# A minibinder against a Cryobacterium cyclase

A proline sits in a surface loop of the Cryobacterium cyclase, offering a rigid, nonpolar ring with aspartates close on either side. Around it lie methionines, leucines, a second proline and a rim of charged side chains. This site was the target for a helical minibinder of 70 residues.

Target sequence: MFTLHIEHTVTDYDAWKRMFDADPLDRKGSGVSGYRVMRPTGDTAAVMVELDFGSREAGERMSVALAELWKGPAAEMTINPRATLTETVESGTP

Starting binder sequence: AEAARKAIERLAKFIENYDEKTREARAHPGDRELEARADRARRMFERFAAWWKREGGVPEEIERQYRAVQ

Structure prediction before any mutation:
Amino acid sequence: MFTLHIEHTVTDYDAWKRMFDADPLDRKGSGVSGYRVMRPTGDTAAVMVELDFGSREAGERMSVALAELWKGPAAEMTINPRATLTETVESGTP
Amino acid sequence: AEAARKAIERLAKFIENYDEKTREARAHPGDRELEARADRARRMFERFAAWWKREGGVPEEIERQYRAVQ
Repeated sequence: MFTLHIEHTVTDYDAWKRMFDADPLDRKGSGVSGYRVMRPTGDTAAVMVELDFGSREAGERMSVALAELWKGPAAEMTINPRATLTETVESGTP
Repeated sequence: AEAARKAIERLAKFIENYDEKTREARAHPGDRELEARADRARRMFERFAAWWKREGGVPEEIERQYRAVQ
């Protein structure tokens, strides 16, 4: 399983969340099998998103599309956006 | 009113991005990367506009700009 881990600060969470919910990159059609939207428990402007994929190539394509979104239509909504593509090497329960 | 105005401003950013990427791709026929960027920009606009139609409709000026890029 591959997961794109995304971090950025948002200038207006509600405006960002409306854009996220509008799903301009078509998560399902892009091969996202699940996702998480998270905020640090310390009440910050930071937002973390994880997108899960069945292939490395799908994660790589999404990373490219996200960079285009952040540089163009969403430029003023996010601060210092970054994405890291990961492969799950182990998961389990204690 | 303010929420609607901000959504219209965001729609304009999506169509502007699509127009820009389309012009760049047309300036370099056969460049697959530029064609892909234009296609992604088109899909981003179309999905955002479709979502917004459920909330309040897309302004006629934006629809006209979309048709002009096509």

All structures and binding effects below are model predictions, and experiments might show something different. Each variant was compared with the parent sequence, meaning the best design up to that point.

## The loops around the target's P24 and P73

The substitution R47->S, in the binder's second helix, made predicted affinity fall sharply. R47 had formed salt bridges with the target's D23 and D26, donated a hydrogen bond to the backbone of D23, and rested against P24 and D26. With serine, the model found no reliable placement for the binder. A short, neutral side chain presumably could not replace a long, positive one at this acidic loop, and R47 stayed.

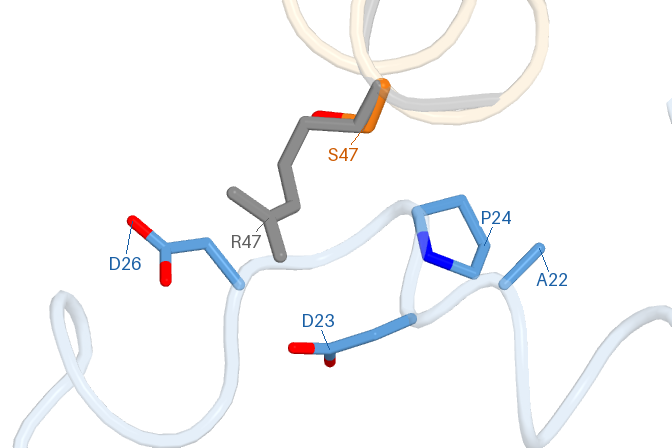
R47->S is overlaid on the parent pose, with the old side chain in gray, the new one in orange, and the target's A22, D23, P24 and D26 in blue. Each close-up shows one of several predicted models, with close polar atoms joined by dashes; the text follows the consensus of the predictions, so the two can differ.

In the first helix, K13->V was predicted to be strongly deleterious. The lysine had lain against the target's P73, whereas the valine variant had no dependable bound structure. Lysine carries a flexible hydrocarbon stem that can cover a proline ring. Valine is shorter and less comfortable in a helix, and either property may have mattered. The parent sequence kept K13.

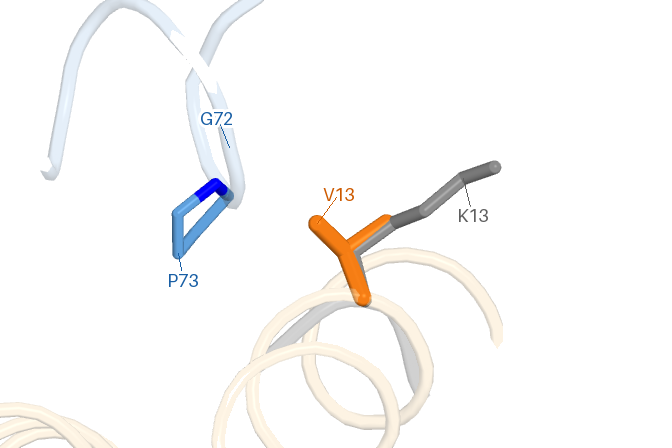
K13->V is overlaid on the parent pose beside the target's G72 and P73.

A variant combining R47->K and W51->S, both in the second helix, was far less likely to bind, by the model, and was dropped. R47 had engaged the target's acidic loop while W51 covered its R18, D21 and A22. The new contacts could not be assigned with confidence. Lysine preserves the charge but lacks arginine's broad hydrogen-bonding group, and serine gives up most of tryptophan's surface. Their separate costs remained unknown.

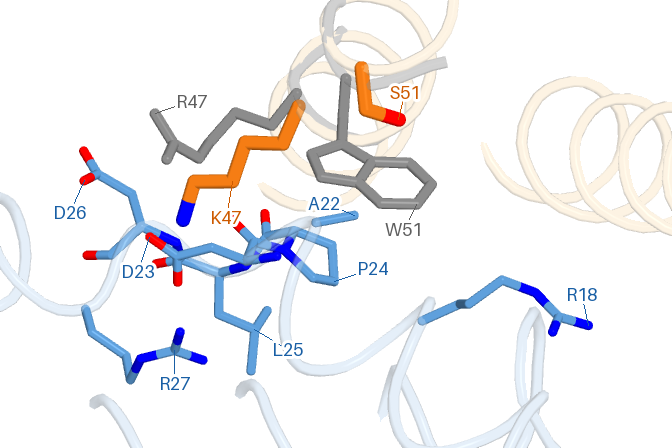
R47->K and W51->S are overlaid on the parent pose near the target's R18, A22, D23, P24 and D26.

With R43->F, one turn from R47, the modelled interaction became much weaker. R43 had only grazed the target's P24, yet the model could no longer place the binder reliably. So slight a contact does not explain so large a loss. The arginine was retained.

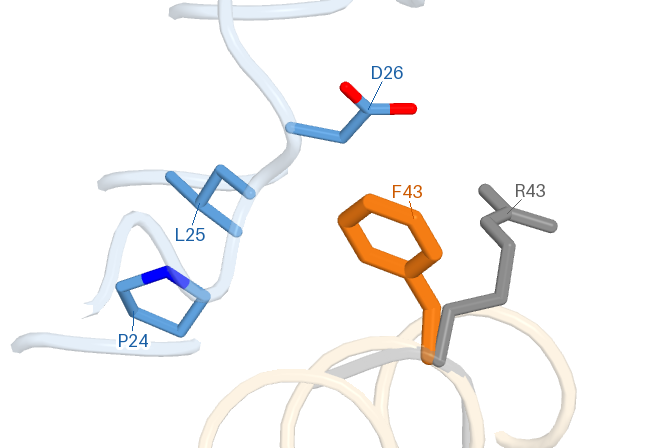
R43->F is overlaid on the parent pose next to the target's P24, L25 and D26.

## The flanks at the target's R18 and P73

The second-helix substitution W51->F was predicted to stabilize the complex. Tryptophan had touched the target's R18, D21 and A22, and phenylalanine kept D21 and A22. The smaller ring may have fitted more easily against this helix, where alanine leaves a shallow nonpolar surface. F51 entered the parent sequence.

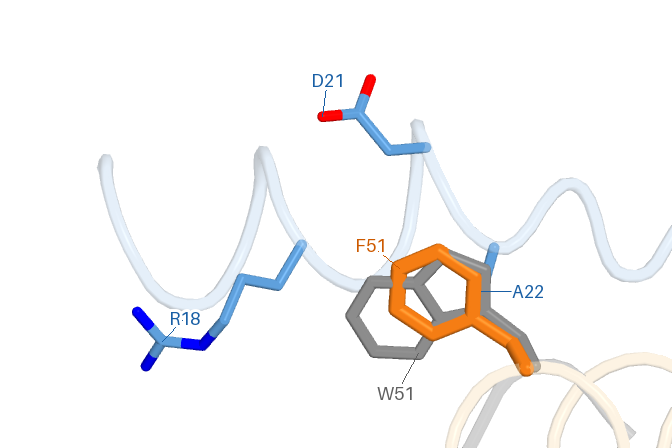
W51->F is shown with the target's R18, D21 and A22.

Predicted affinity dropped steeply with N17->S in the first helix. The asparagine had leaned on the target's P73, and the serine variant gave no trustworthy binding geometry. Serine is also polar, but it may have been too short to meet the ring in the same way. N17 remained.

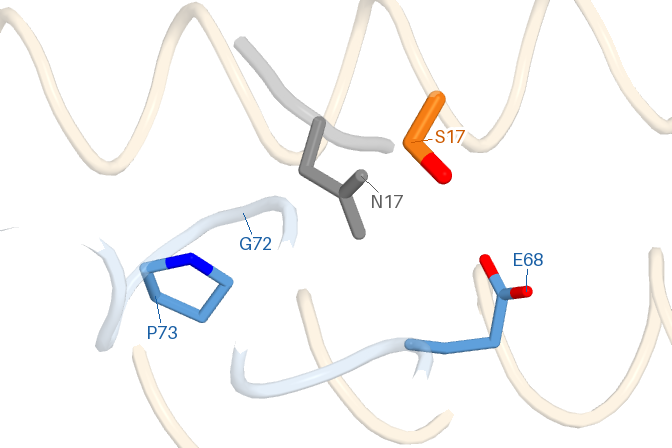
N17->S is shown with the target's E68, G72 and P73.

W52->Q, in the second helix, made the design more likely to bind, by the model. Tryptophan had contacted the target's R18, while glutamine had no consistent partner in this variant, so the contacts alone do not account for the gain. A smaller, polar side chain plausibly suited this charged edge better than a bulky ring. Q52 was carried forward with F51.

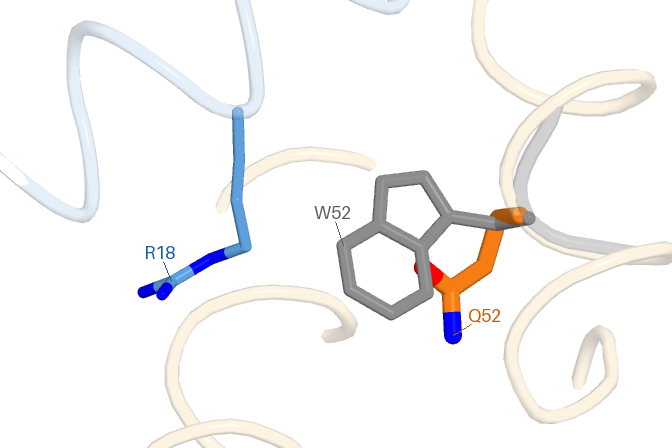
W52->Q is shown beside the target's R18.

The charge reversal R10->E, in the first helix, was predicted to be neutral. Arginine had made a hydrogen bond to the backbone of the target's P73, a salt bridge with its E76 and a contact with its M77. Glutamate kept only M77, and the binder's F48 also lost touch with the target's M19. The polar contacts of R10 apparently contributed little on balance, as often happens when water competes for the same groups. The parent sequence was unchanged.

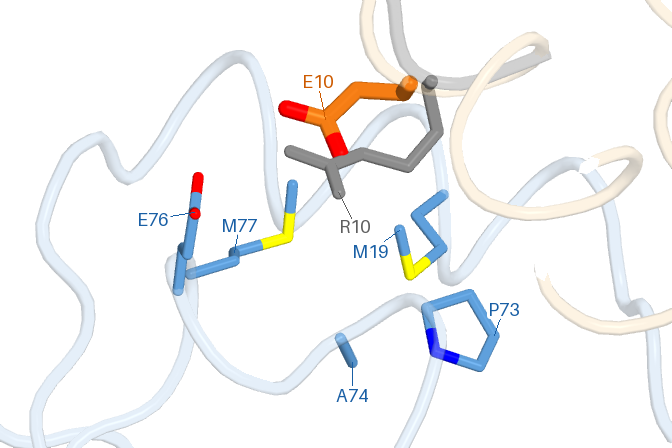
R10->E is shown with the target's M19, P73, E76 and M77.

N17->I was predicted to destabilize the complex severely and was not kept. The parent's contact with the target's P73 gave way to an uncertain placement of the whole binder. Since both a small polar residue and a branched hydrophobic one fared poorly here, the particular shape or amide group of asparagine seemed to matter.

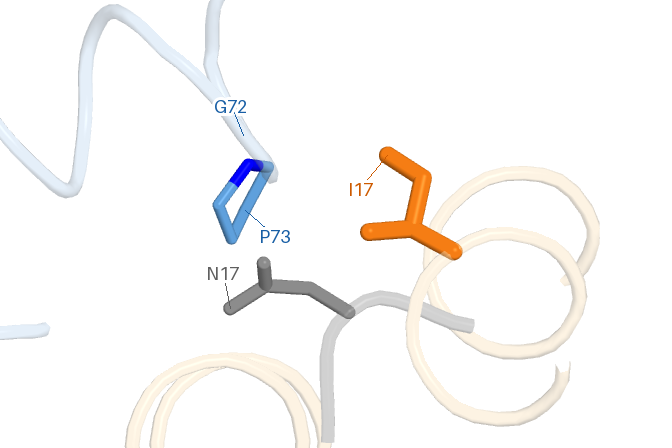
N17->I is shown beside the target's G72 and P73.

## The nonpolar patch and its border

F14->R, in the first helix, left the binder much less likely to bind, by the model. The phenyl ring had nestled among the target's M19, P24, L69 and P73, spanning the site from one proline to the other. No convincing complex emerged with arginine, probably because burying a charge among these nonpolar groups is costly. F14 stayed.

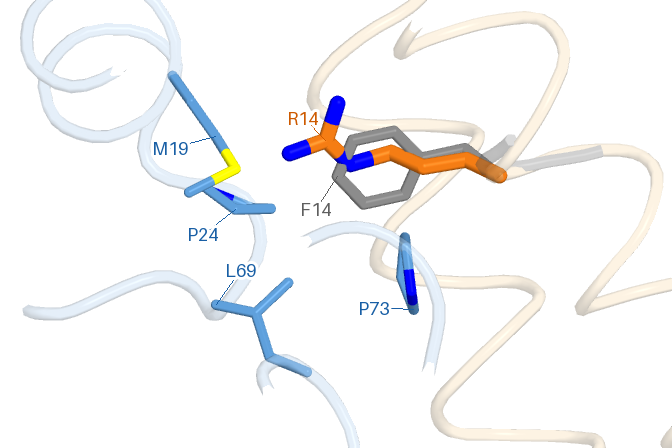
F14->R is overlaid on the parent pose among the target's M19, P24, L69 and P73.

Predicted affinity was essentially unchanged by R10->A. Alanine gave up arginine's contacts with the target's P73, E76 and M77, and merely brushed its M19. Elsewhere, the binder's K6 gained a contact with the target's D12, while the binder's K13 left the target's P73. As with glutamate, the result suggested that position 10 did not need arginine, but the substitution was not adopted.

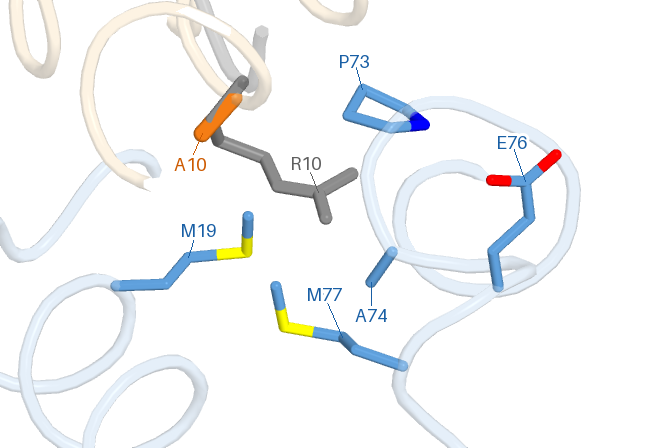
R10->A is shown with the target's M19, P73, E76 and M77.

Together, K13->Y in the first helix and M44->F in the second were predicted to be highly deleterious. K13 had covered the target's P73, and M44 had fitted against its P24, L25 and L69. The model could not settle on a bound arrangement for this variant. Rigid rings may have crowded spaces that flexible chains had filled, although either substitution could have been responsible. Neither was retained.

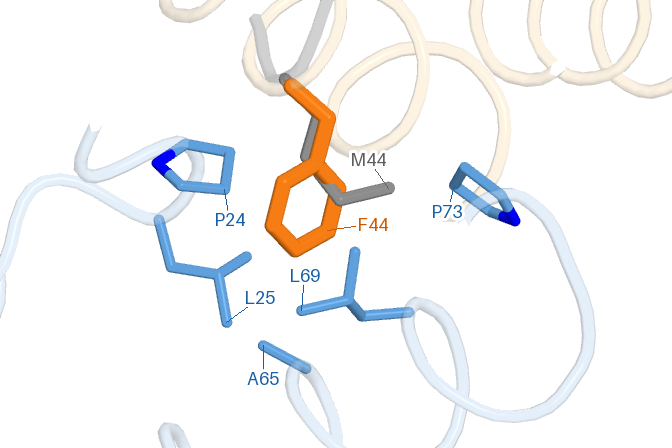
M44->F is overlaid on the parent pose near the target's P24, L25, A65 and L69.

R40->Y, in the second helix, greatly weakened the modelled interaction. In the parent, arginine had run along the target's A65 and E68, but with tyrosine the binder's position became uncertain. The broad ring may have been awkward against this target helix, so the parent sequence was left as it was.

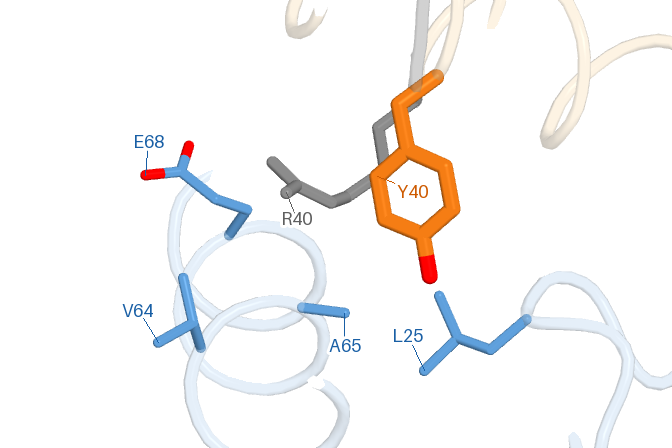
R40->Y is shown with the target's L25, V64, A65 and E68.

Predicted affinity rose with F48->M, farther along the same helix. Phenylalanine had touched the target's M19 and A22, and methionine held both while also reaching its P24. A flexible, unbranched chain probably followed this uneven surface more closely than a flat ring. The binder's E55 also gained a salt bridge to the target's R18, while the binder's R10 lost its bridge to the target's E76. M48 joined the parent sequence.

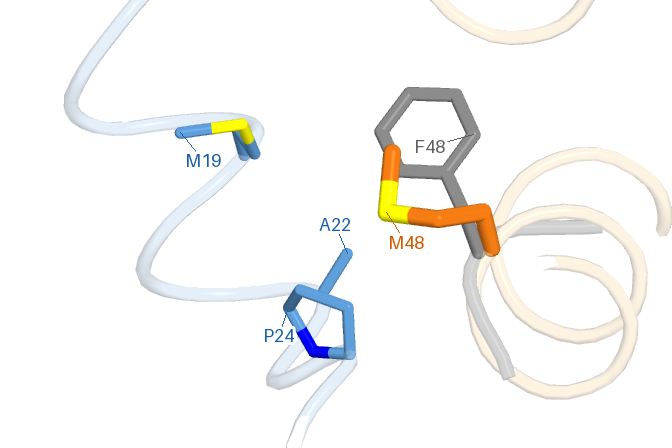
F48->M is shown with the target's M19, A22 and P24.

One turn away, M44->L was predicted to destabilize the complex substantially. Leucine met the same target residues as methionine, namely P24, L25 and L69. The losses appeared elsewhere: the binder's F14 parted from the target's P24, and the binder's R37 lost both its packing and its salt bridge with the target's E68. Leucine's branched shape may have altered how the surrounding side chains were seated, even though it preserved the hydrophobic character. M44 was kept.

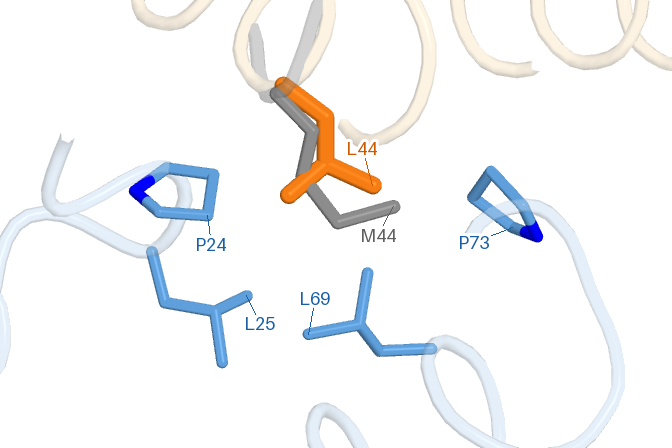
M44->L is shown with the target's P24, L25, L69 and P73.

The pair R10->L and R40->L, one in each interface helix, was predicted to be beneficial. L10 gave up the hydrogen bond to the target's P73 backbone, kept its M77 and added its M19. L40 stayed against the target's A65 and replaced a salt bridge to its E68 with simple packing. The bridge between the binder's E55 and the target's R18 disappeared.

Compact nonpolar contacts seemed to outweigh the lost polar ones, although neither leucine could be credited alone. The result also suggested that the earlier difficulty with Y40 arose from shape more than from loss of charge. Both leucines passed into the parent sequence.

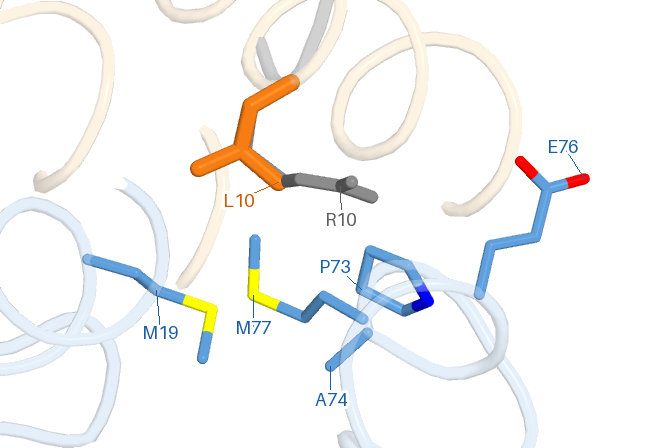
R10->L is shown with the target's M19, P73, E76 and M77.

With L10->W and F14->L in the first helix, the modelled interaction grew far weaker. Position 10 left the target's M19 and M77 for its G72 and P73. Position 14 lost the target's M19, P24 and L69, keeping only P73.

The whole binder shifted. Its N17 now met the target's E68, and its E33 and A36 reached the target's R61. Meanwhile, the binder's K6 separated from the target's D12, and its K13 from the target's P73 and E76. Added bulk at one position, a missing ring at the other, or both may have dislodged the helix from the nonpolar patch. Neither substitution was kept.

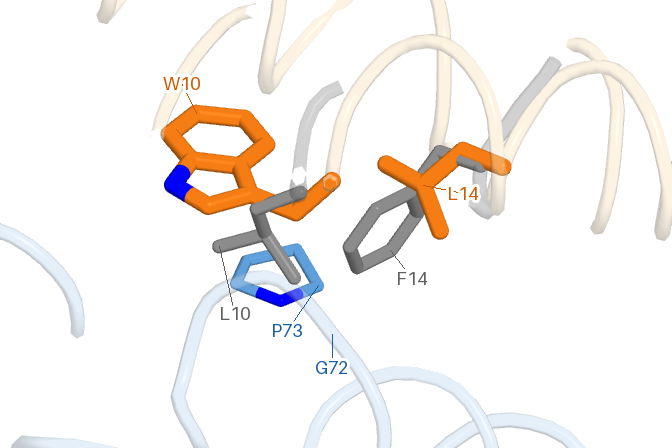
L10->W and F14->L are shown near the target's G72 and P73, with the parent binder overlaid on the variant's pose.

## The interface as a whole

The best design carried R10->L, R40->L, F48->M, W51->F and W52->Q. By the model, it was far more likely to bind than the starting design, and its interface was predicted with confidence. In this complex, the binder's A7 and F51 lay against the target's R18, to which Q52 made a hydrogen bond.

Final binder sequence: AEAARKAIELLAKFIENYDEKTREARAHPGDRELEARADLARRMFERMAAFQKREGGVPEEIERQYRAVQ

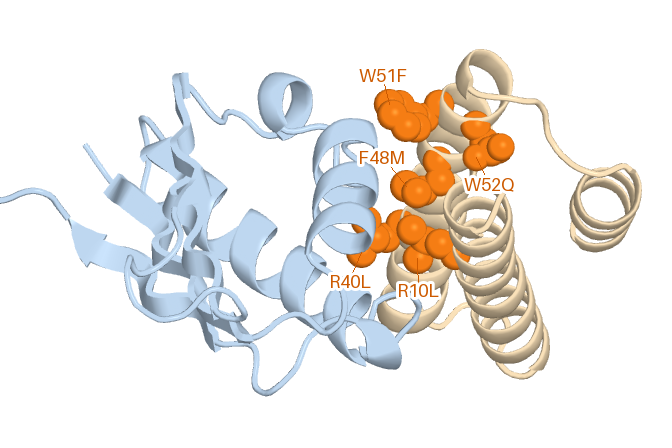
The final complex is shown with the target in pale blue, the binder in pale orange, and side chains that differ from the start as orange spheres.

Against this target, the predictions favored a closely fitted nonpolar center. That meant a phenyl ring at binder position 14, between the target's P24 and P73, and flexible methionines at positions 44 and 48, around P24. Beside this center, they favored arginine at position 47 for the target's D23 and D26, with the binder's K13 and N17 against the target's P73. They also favored keeping the binder's R43, for reasons its contacts left unclear.

Toward the edges, the predictions preferred moderate size: leucines at positions 10 and 40, tested as a pair, phenylalanine at 51 and polar glutamine at 52. Position 10 was tolerant, and its salt bridge appeared dispensable. The changes to avoid, by the model, were a charge at 14, leucine at 44, valine at 13, serine or isoleucine at 17, serine at 47, and the aromatic rings tried at 40 and 43. Rings at 10, 13 and 44 were also suspect, though each was tested only alongside another substitution.